# Side-chain edits in a minibinder against a Streptomyces zinc finger protein

The target was a DNA-binding phage zinc finger domain-containing protein from Streptomyces.

Target sequence: MREFTNHKAQLTLGVLRAFHLETLNFSGRHPEATLTDFERHLRHRVDALEADLEAKESAAEAAVFTKPLSGPLADPERQRAFKHQESQHPSGTEREAWWQRRAAVLDEIKKQGLAEAQEWECRACGAQVGVACHTAGGRPRKEAHFLRATDAELPYLRAYGLR

Starting 73-residue minibinder: DTEREREEVVRDAIENIKDLIRDVAAQPDLSELQKRLARRKLLFKLREAKLFGPGSPEVERLERRVRSFVRRL

Predicted structure:
Amino acid sequence: MREFTNHKAQLTLGVLRAFHLETLNFSGRHPEATLTDFERHLRHRVDALEADLEAKESAAEAAVFTKPLSGPLADPERQRAFKHQESQHPSGTEREAWWQRRAAVLDEIKKQGLAEAQEWECRACGAQVGVACHTAGGRPRKEAHFLRATDAELPYLRAYGLR
Amino acid sequence: DTEREREEVVRDAIENIKDLIRDVAAQPDLSELQKRLARRKLLFKLREAKLFGPGSPEVERLERRVRSFVRRL
């Protein structure tokens, strides 16, 4: 059996075992329960699991924004400046000026990140050092390919102990 | 004009997210570290797109795609 097929079979087995256990536990606790009662129980279990998954995704999302950025933004001083500006989210008449300042910061970050990634040859498109990544059609990309960017980031990740 | 600049920022953010998904999906053997980096980059870019394009239907559709992709990764 191929590895991909074996992996799918193992996932299916895990799901079926979990469902079987839910059925046994419910039947044991509620021997007179109807099929409708079991359906209601499953709905509550699904809702609880969905809520737990959403909470975990929210925590992961928050961790992205509370952790140091990779590459050129690993500098603690720039991290503090970026977080400070994010915490200054305005209301009322200052909102437009805040958006403009944030856009300028993000544009500078993109320019610096692109320069750092270009210190590496691109493994995805073959672009040489100092040359922008290209689309399949040969036009320059605004951002480096994923592998090129992560090659530039690995030394910073190791230096800061980020795994 | 400022409205046009904001729309351009949102458009660029959307394009960059789509490019990143494509880049990551094209790699068959990412390490766990690379997968974590991809998730972090995608979620960061999505948050920025939502900040600059609140209520944009395209950003809302992209959010569902990003979260589904990140979950499978």
């Amino acid at each position: 059996m191929r590895e991909f097929t074996n992996h799918k079979a193992q996932l299916t087995l895990g799901v079926l075992r979990a469902f079987h256990l839910e059925t046994l536990n419910f039947s044991g606790r509620h021997p007179e329960a109807t099929l409708t009662d079991f359906e209601r129980h499953l709905r509550h279990r699904v809702d609880a699991l969905e809520a737990d998954l959403e909470a975990k995704e929210s925590a992961a999302e928050a961790a992205v924004f509370t952790k140091p950025l990779s590459g050129p933004l690993a500098d603690p001083e720039r991290q503090r400046a970026f977080k400070h500006q994010e915490s200054q989210h305005p209301s009322g008449t200052e909102r437009e000026a805040w958006w403009q300042r944030r856009a300028a910061v993000l544009d500078e970050i993109k320019k610096q990140g692109l320069a750092e990634a270009q210190e590496w040859e691109c493994r995805a498109c073959g672009a040489q050092v100092g040359v922008a990544c290209h689309t399949a059609g040969g036009r320059p990309r605004k951002e480096a390919h994923f592998l090129r960017a992560t090659d530039a980031e690995l030394p910073y990740l190791r230096a800061y102990g980020l795994r | 004009d400022t409205e046009r600049e904001r729309e351009e920022v949102v458009r660029d953010a959307i394009e960059n997210i789509k490019d990143l998904i494509r880049d990551v999906a094209a790699q068959p053997d990412l390490s766990e570290l690379q997968k974590r980096l991809a998730r972090r980059k995608l979620l960061f870019k999505l948050r920025e797109a939502k900040l600059f394009g609140p209520g944009s239907p395209e950003v809302e559709r992209l959010e569902r795609r990003v979260r589904s992709f990140v979950r499978r990764l």

All structures and binding outcomes were computed predictions, not laboratory measurements.

## Trial 1: F44I and R47V

With F44I and R47V in its second helix, the binder ranked far lower than the starting design. F44 had rested against the target's F65, L69 and F82, while R47 had touched F65 and formed a salt bridge with E86. The variant could not be placed reliably on the target. Smaller, branched side chains probably gave up both hydrophobic coverage and a charge pair, although the two edits' effects could not be separated. The starting design remained the current lead.

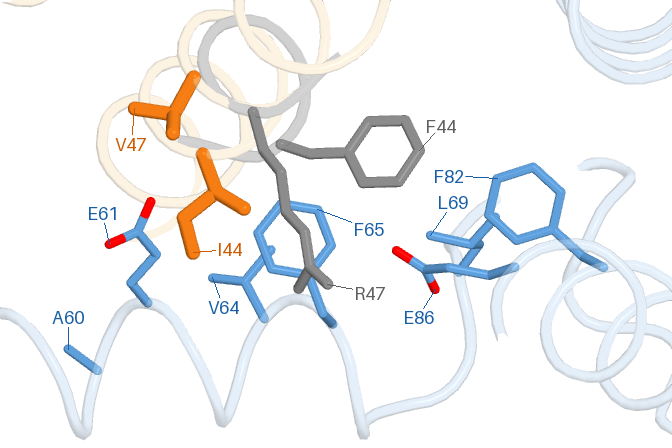
F44I and R47V overlaid on the earlier pose near target F65, L69, F82 and E86, with old side chains gray, new ones orange and target residues blue. In every panel, a dashed line is a polar contact in that particular model; a bond that most other predictions lack is treated as absent in the text.

## Trial 2: D1M

D1M, at the binder's N-terminus, came out far ahead in the prediction. The aspartate had made no lasting contact. Methionine lay against the target's W99, Q100 and A103, and its backbone hydrogen-bonded to that of E96. A flexible, nonpolar side chain apparently suited this helical surface and anchored the end of the chain. The variant became the current lead.

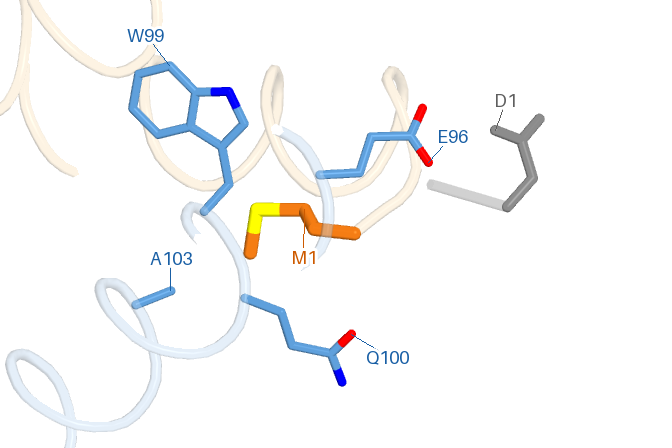
D1M near target E96, W99, Q100 and A103, with the old binder overlaid on the new pose.

## Trial 3: D23K and A38I

Combining D23K in the first helix with A38I in the second gave a variant that underperformed greatly in silico. D23 had formed a salt bridge with the target's R141, touched H145 and F146, and hydrogen-bonded to the F146 backbone. The binder's A38 had also sat against F146. No dependable binding arrangement emerged after the edits. Lysine may have been repelled by R141, and isoleucine may have crowded F146. Neither was kept.

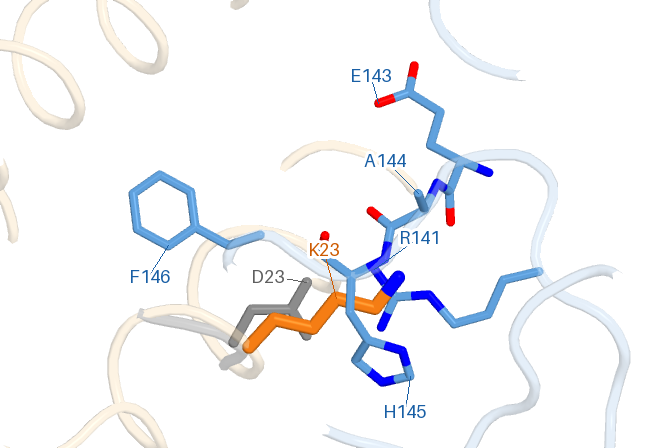
D23K overlaid on the earlier pose near target R141, H145 and F146.

## Trial 4: R47I

The second-helix edit R47I ranked lower than the current lead. Arginine had touched the target's F65 and paired with E86, whereas isoleucine only grazed L69. The binder shifted: its R36 and R40 gained salt bridges to target E57, but its F44 left F65 and its M1 left A103. The result suggested that position 47 needed a long, positive side chain, and the edit was dropped.

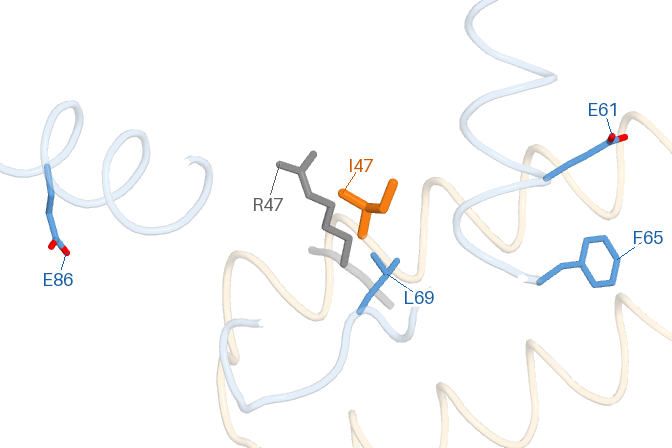
R47I with target E61, F65, L69 and E86.

## Trial 5: A13E

A13E, in the first helix, outperformed the current lead in silico. Alanine had lacked a steady partner, while glutamate reached the target's K110 and formed a salt bridge. Elsewhere, binder R67 gained a salt bridge to target E57. The new carboxylate also lay near the target's E143, but the added attraction seemed to outweigh that repulsion. A13E was carried forward with D1M.

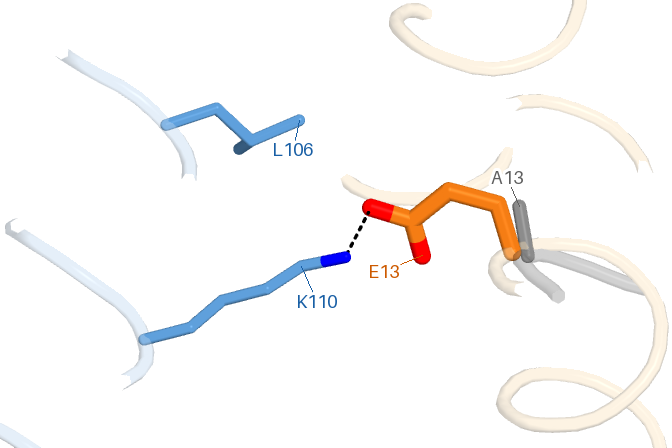
A13E with target L106 and K110.

## Trial 6: V9Y and R47K

Together, V9Y in the first helix and R47K in the second came out ahead in the prediction. Valine had made no consistent contact, but the larger tyrosine reached the target's A103. Lysine preserved the salt bridge to target E86 that isoleucine had lost in trial 4. The binder also shifted, bringing its L33 and R36 against target E61 and giving up some contacts, including that of its R40 with V64. Added packing with a conserved charge was a plausible explanation, though neither edit could be credited alone. Both joined the current lead.

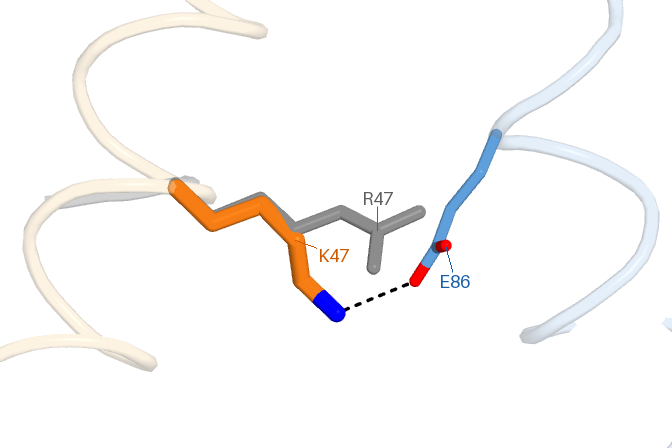
R47K near target E86, with the old binder overlaid on the new pose.

## Trial 7: F52Y

F52Y, in the second helix, ranked lower and was set aside. Phenylalanine had nestled among the target's W99, R102, A103 and L106. Tyrosine still touched W99 and A103 and hydrogen-bonded to their backbones, but lost the packing with R102 and L106. The new hydrogen bonds apparently did not repay the poorer nonpolar fit.

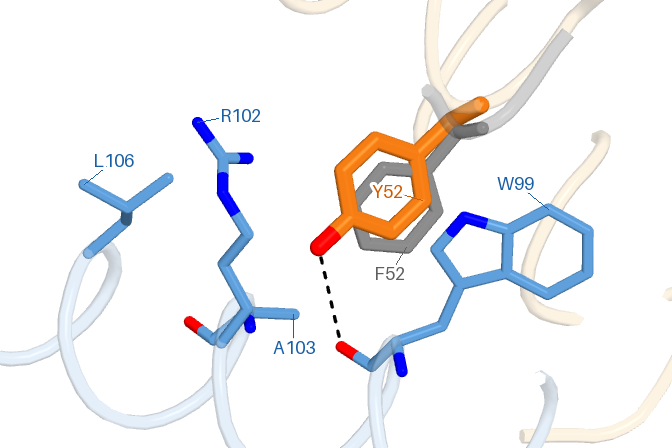
F52Y with target W99, R102, A103 and L106.

## Trial 8: E48L

The prediction put E48L, also in the second helix, far behind the current lead. Glutamate had formed a salt bridge with the target's R102 and touched L106, despite lying near the acidic E86. Leucine retained only the L106 contact, and binder M1 lost its hydrogen bonds to target E96 and Q100 and its packing against W99. The charge pair may therefore have helped seat this whole end of the binder. E48 was retained.

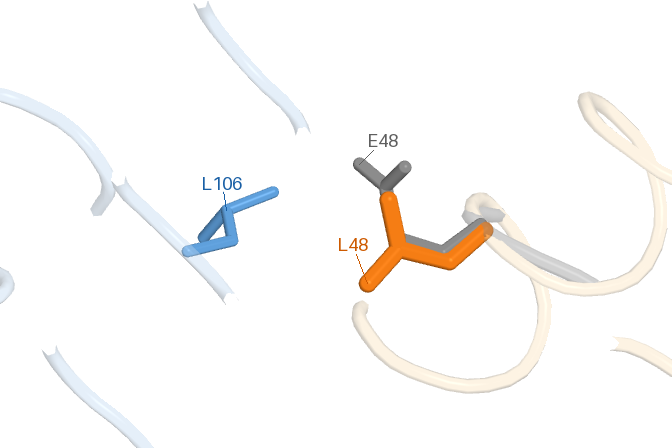
E48L near target L106, with the old binder overlaid on the new pose.

## Trial 9: N16D and D23W

A variant carrying N16D and D23W, both in the first helix, ranked far lower. N16 had hydrogen-bonded to the target's E143, and D23 had engaged R141 and the F146 backbone. The new complex was too uncertain for contacts to be assigned. Aspartate at 16 would have faced a like charge, while tryptophan at 23 would have replaced a salt bridge with bulk. Either could have accounted for the decline, and both were discarded.

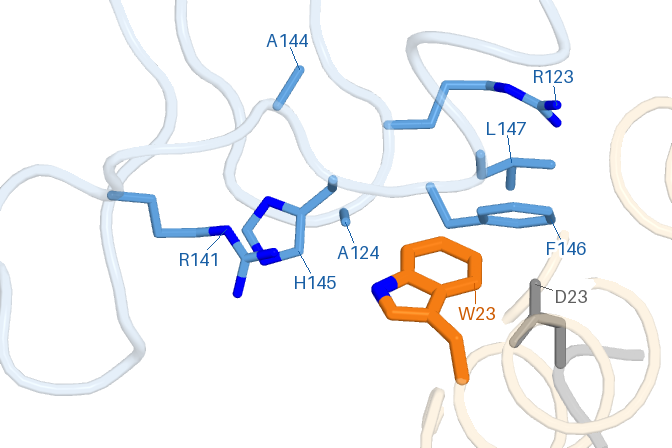
D23W with target residues including R141, H145, F146 and L147.

## Trial 10: L33R

L33R, early in the second helix, came out about level with the current lead. Leucine had touched the target's A60, E61 and L157. Arginine stayed against E61 and formed a salt bridge with E57, while binder D12 lost its pairing with target K142. The gains and losses appeared to cancel, and leucine stayed.

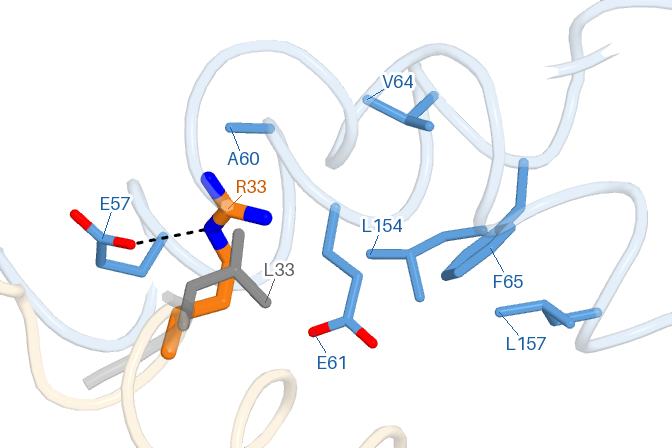
L33R with target residues including E57, A60, E61 and L157.

## Trial 11: F52V

With F52V in the second helix, the binder underperformed in silico. Valine reached the target's W99 but not R102, A103 or L106, and binder F44 also lost contact with L106. Read alongside F52Y, this suggested that the site preferred a side chain both large and nonpolar. Phenylalanine was kept.

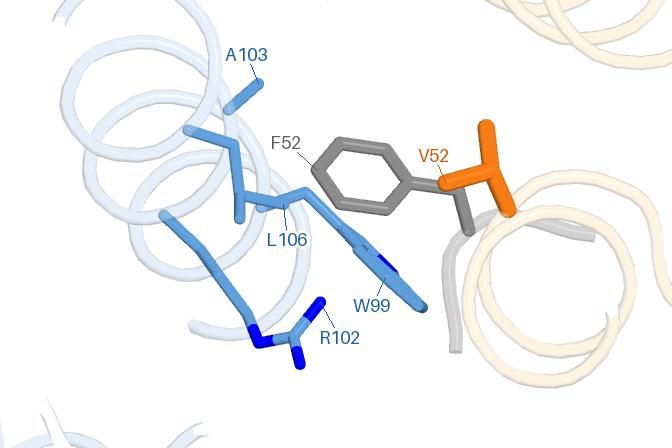
F52V with target W99, R102, A103 and L106.

## Trial 12: E32N and E48K

The second-helix pair E32N and E48K came out far behind in the prediction. E32 had only brushed the target's E57, whereas E48 had paired with R102. Neither replacement found a stable partner, and the binder shifted, with its M1 again losing contacts to target E96, W99 and Q100. The resemblance to trial 8 pointed to the charge reversal at 48, although E32N was not tested alone. The current lead was unchanged.

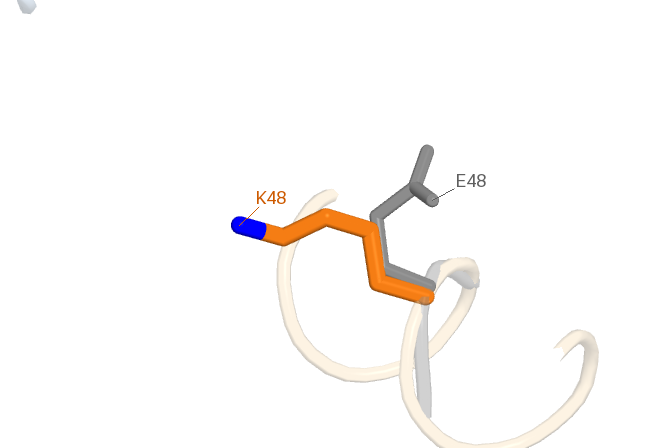
E48K with the old binder overlaid on the new pose and no target residue near enough to draw.

## Trial 13: K45D

K45D, a charge reversal in the second helix, ranked about the same as the current lead. Lysine had formed a salt bridge with the target's E143 while lying near the positive K110. Aspartate faced a like charge in E143, but binder K41 took up a salt bridge to that residue, which may have compensated. The edit was not adopted.

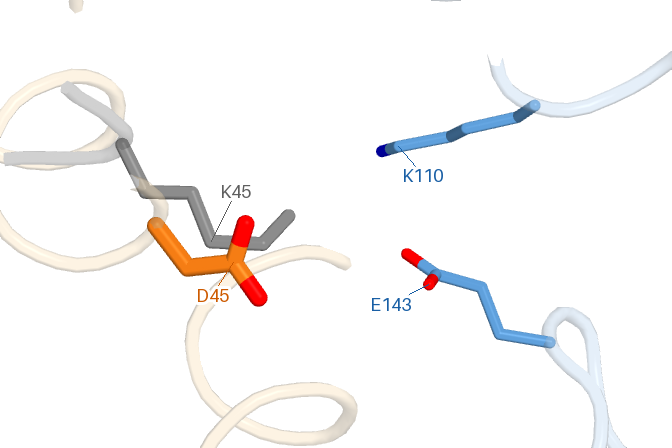
K45D with target K110 and E143.

## Trial 14: D29N

D29N, in the loop between the first two helices, left the ranking essentially unchanged. Neither aspartate nor asparagine held a contact with the target, so the charge probably mattered little here. The current lead kept D29.

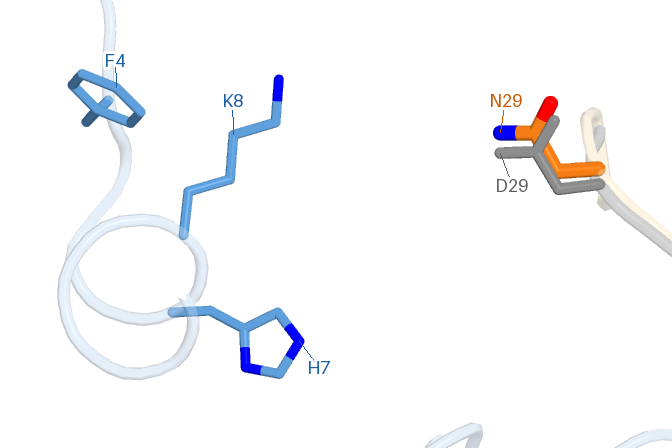
D29N with target F4, H7 and K8.

## Trial 15: M1K and Y9Q

M1K at the N-terminus and Y9Q in the first helix jointly underperformed in silico. Lysine kept none of methionine's contacts with the target's E96, W99, Q100 and A103, and glutamine only skimmed A103, where tyrosine had rested. This patch seemed to favor nonpolar or aromatic surfaces, though each edit's share was unresolved. Neither was carried forward.

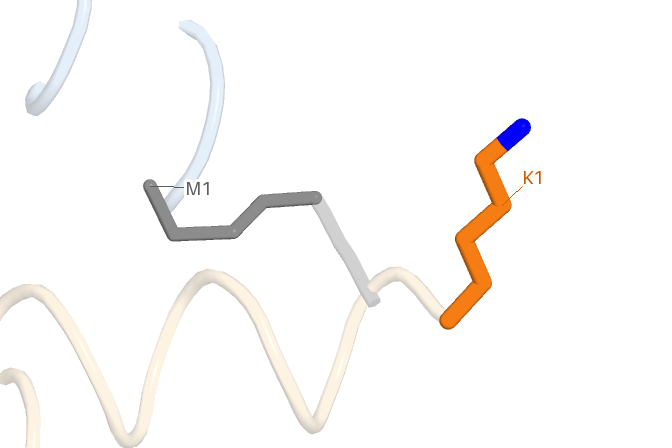
M1K with the old binder overlaid on the new pose and no target residue within drawing range.

## Trial 16: R36F and K45Y

R36F and K45Y, both in the second helix, together ranked lower and were not retained. R36 had paired with the target's E61, and K45 with E143. In a shifted pose, the new rings lay against target K67 and K110, respectively, and binder N16 lost its hydrogen bond to E143. Aromatic packing apparently did not make up for these polar contacts. Since K45D had been tolerated, losing the K45 salt bridge was unlikely to be the whole cause.

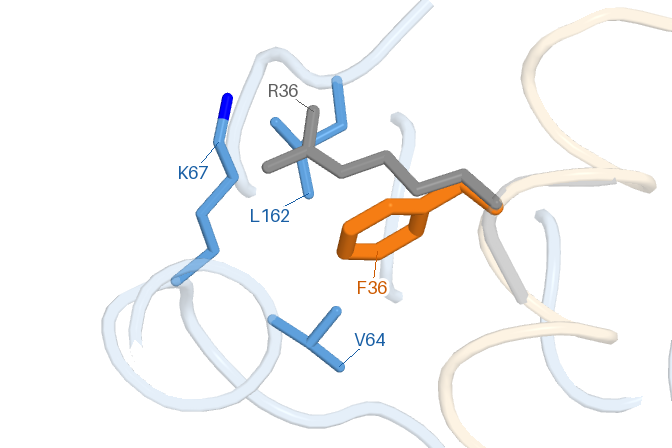
R36F near target V64, K67 and L162, with the old binder overlaid on the new pose.

## The best design and what the target wants

The design from trial 6, carrying D1M, V9Y, A13E and R47K, was the best overall and ranked far higher than the start in the prediction.

Final sequence: MTEREREEYVRDEIENIKDLIRDVAAQPDLSELQKRLARRKLLFKLKEAKLFGPGSPEVERLERRVRSFVRRL

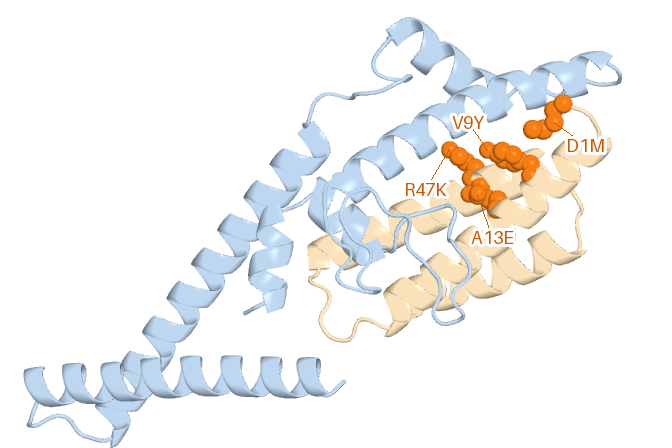
The final complex, with the target pale blue, the binder pale orange and side chains that differ from the start as orange spheres.

Along the target helix spanning W99 to L106, the predictions favored nonpolar packing from the binder's M1 and F52, accompanied by F44 and Y9, whose contributions were never isolated. Around this patch they favored complementary charges: glutamate at binder position 48 for target R102, glutamate at 13 for K110, and lysine or arginine at 47 for E86.

In the best model, the binder's L20, V24, L30 and A38 also surrounded target F146, while D23 paired with R141 and N16 hydrogen-bonded to E143. Both variants that replaced D23 fell far behind, which argued for keeping aspartate there, although each carried a second edit.

Binder positions 29, 33 and 45 tolerated the single edits tried. The predictions disfavored removing the acid at 48 or the positive charge at 47, shrinking F52 or adding a hydroxyl to it, making positions 1 and 9 more polar together, and placing aromatic rings at both 36 and 45.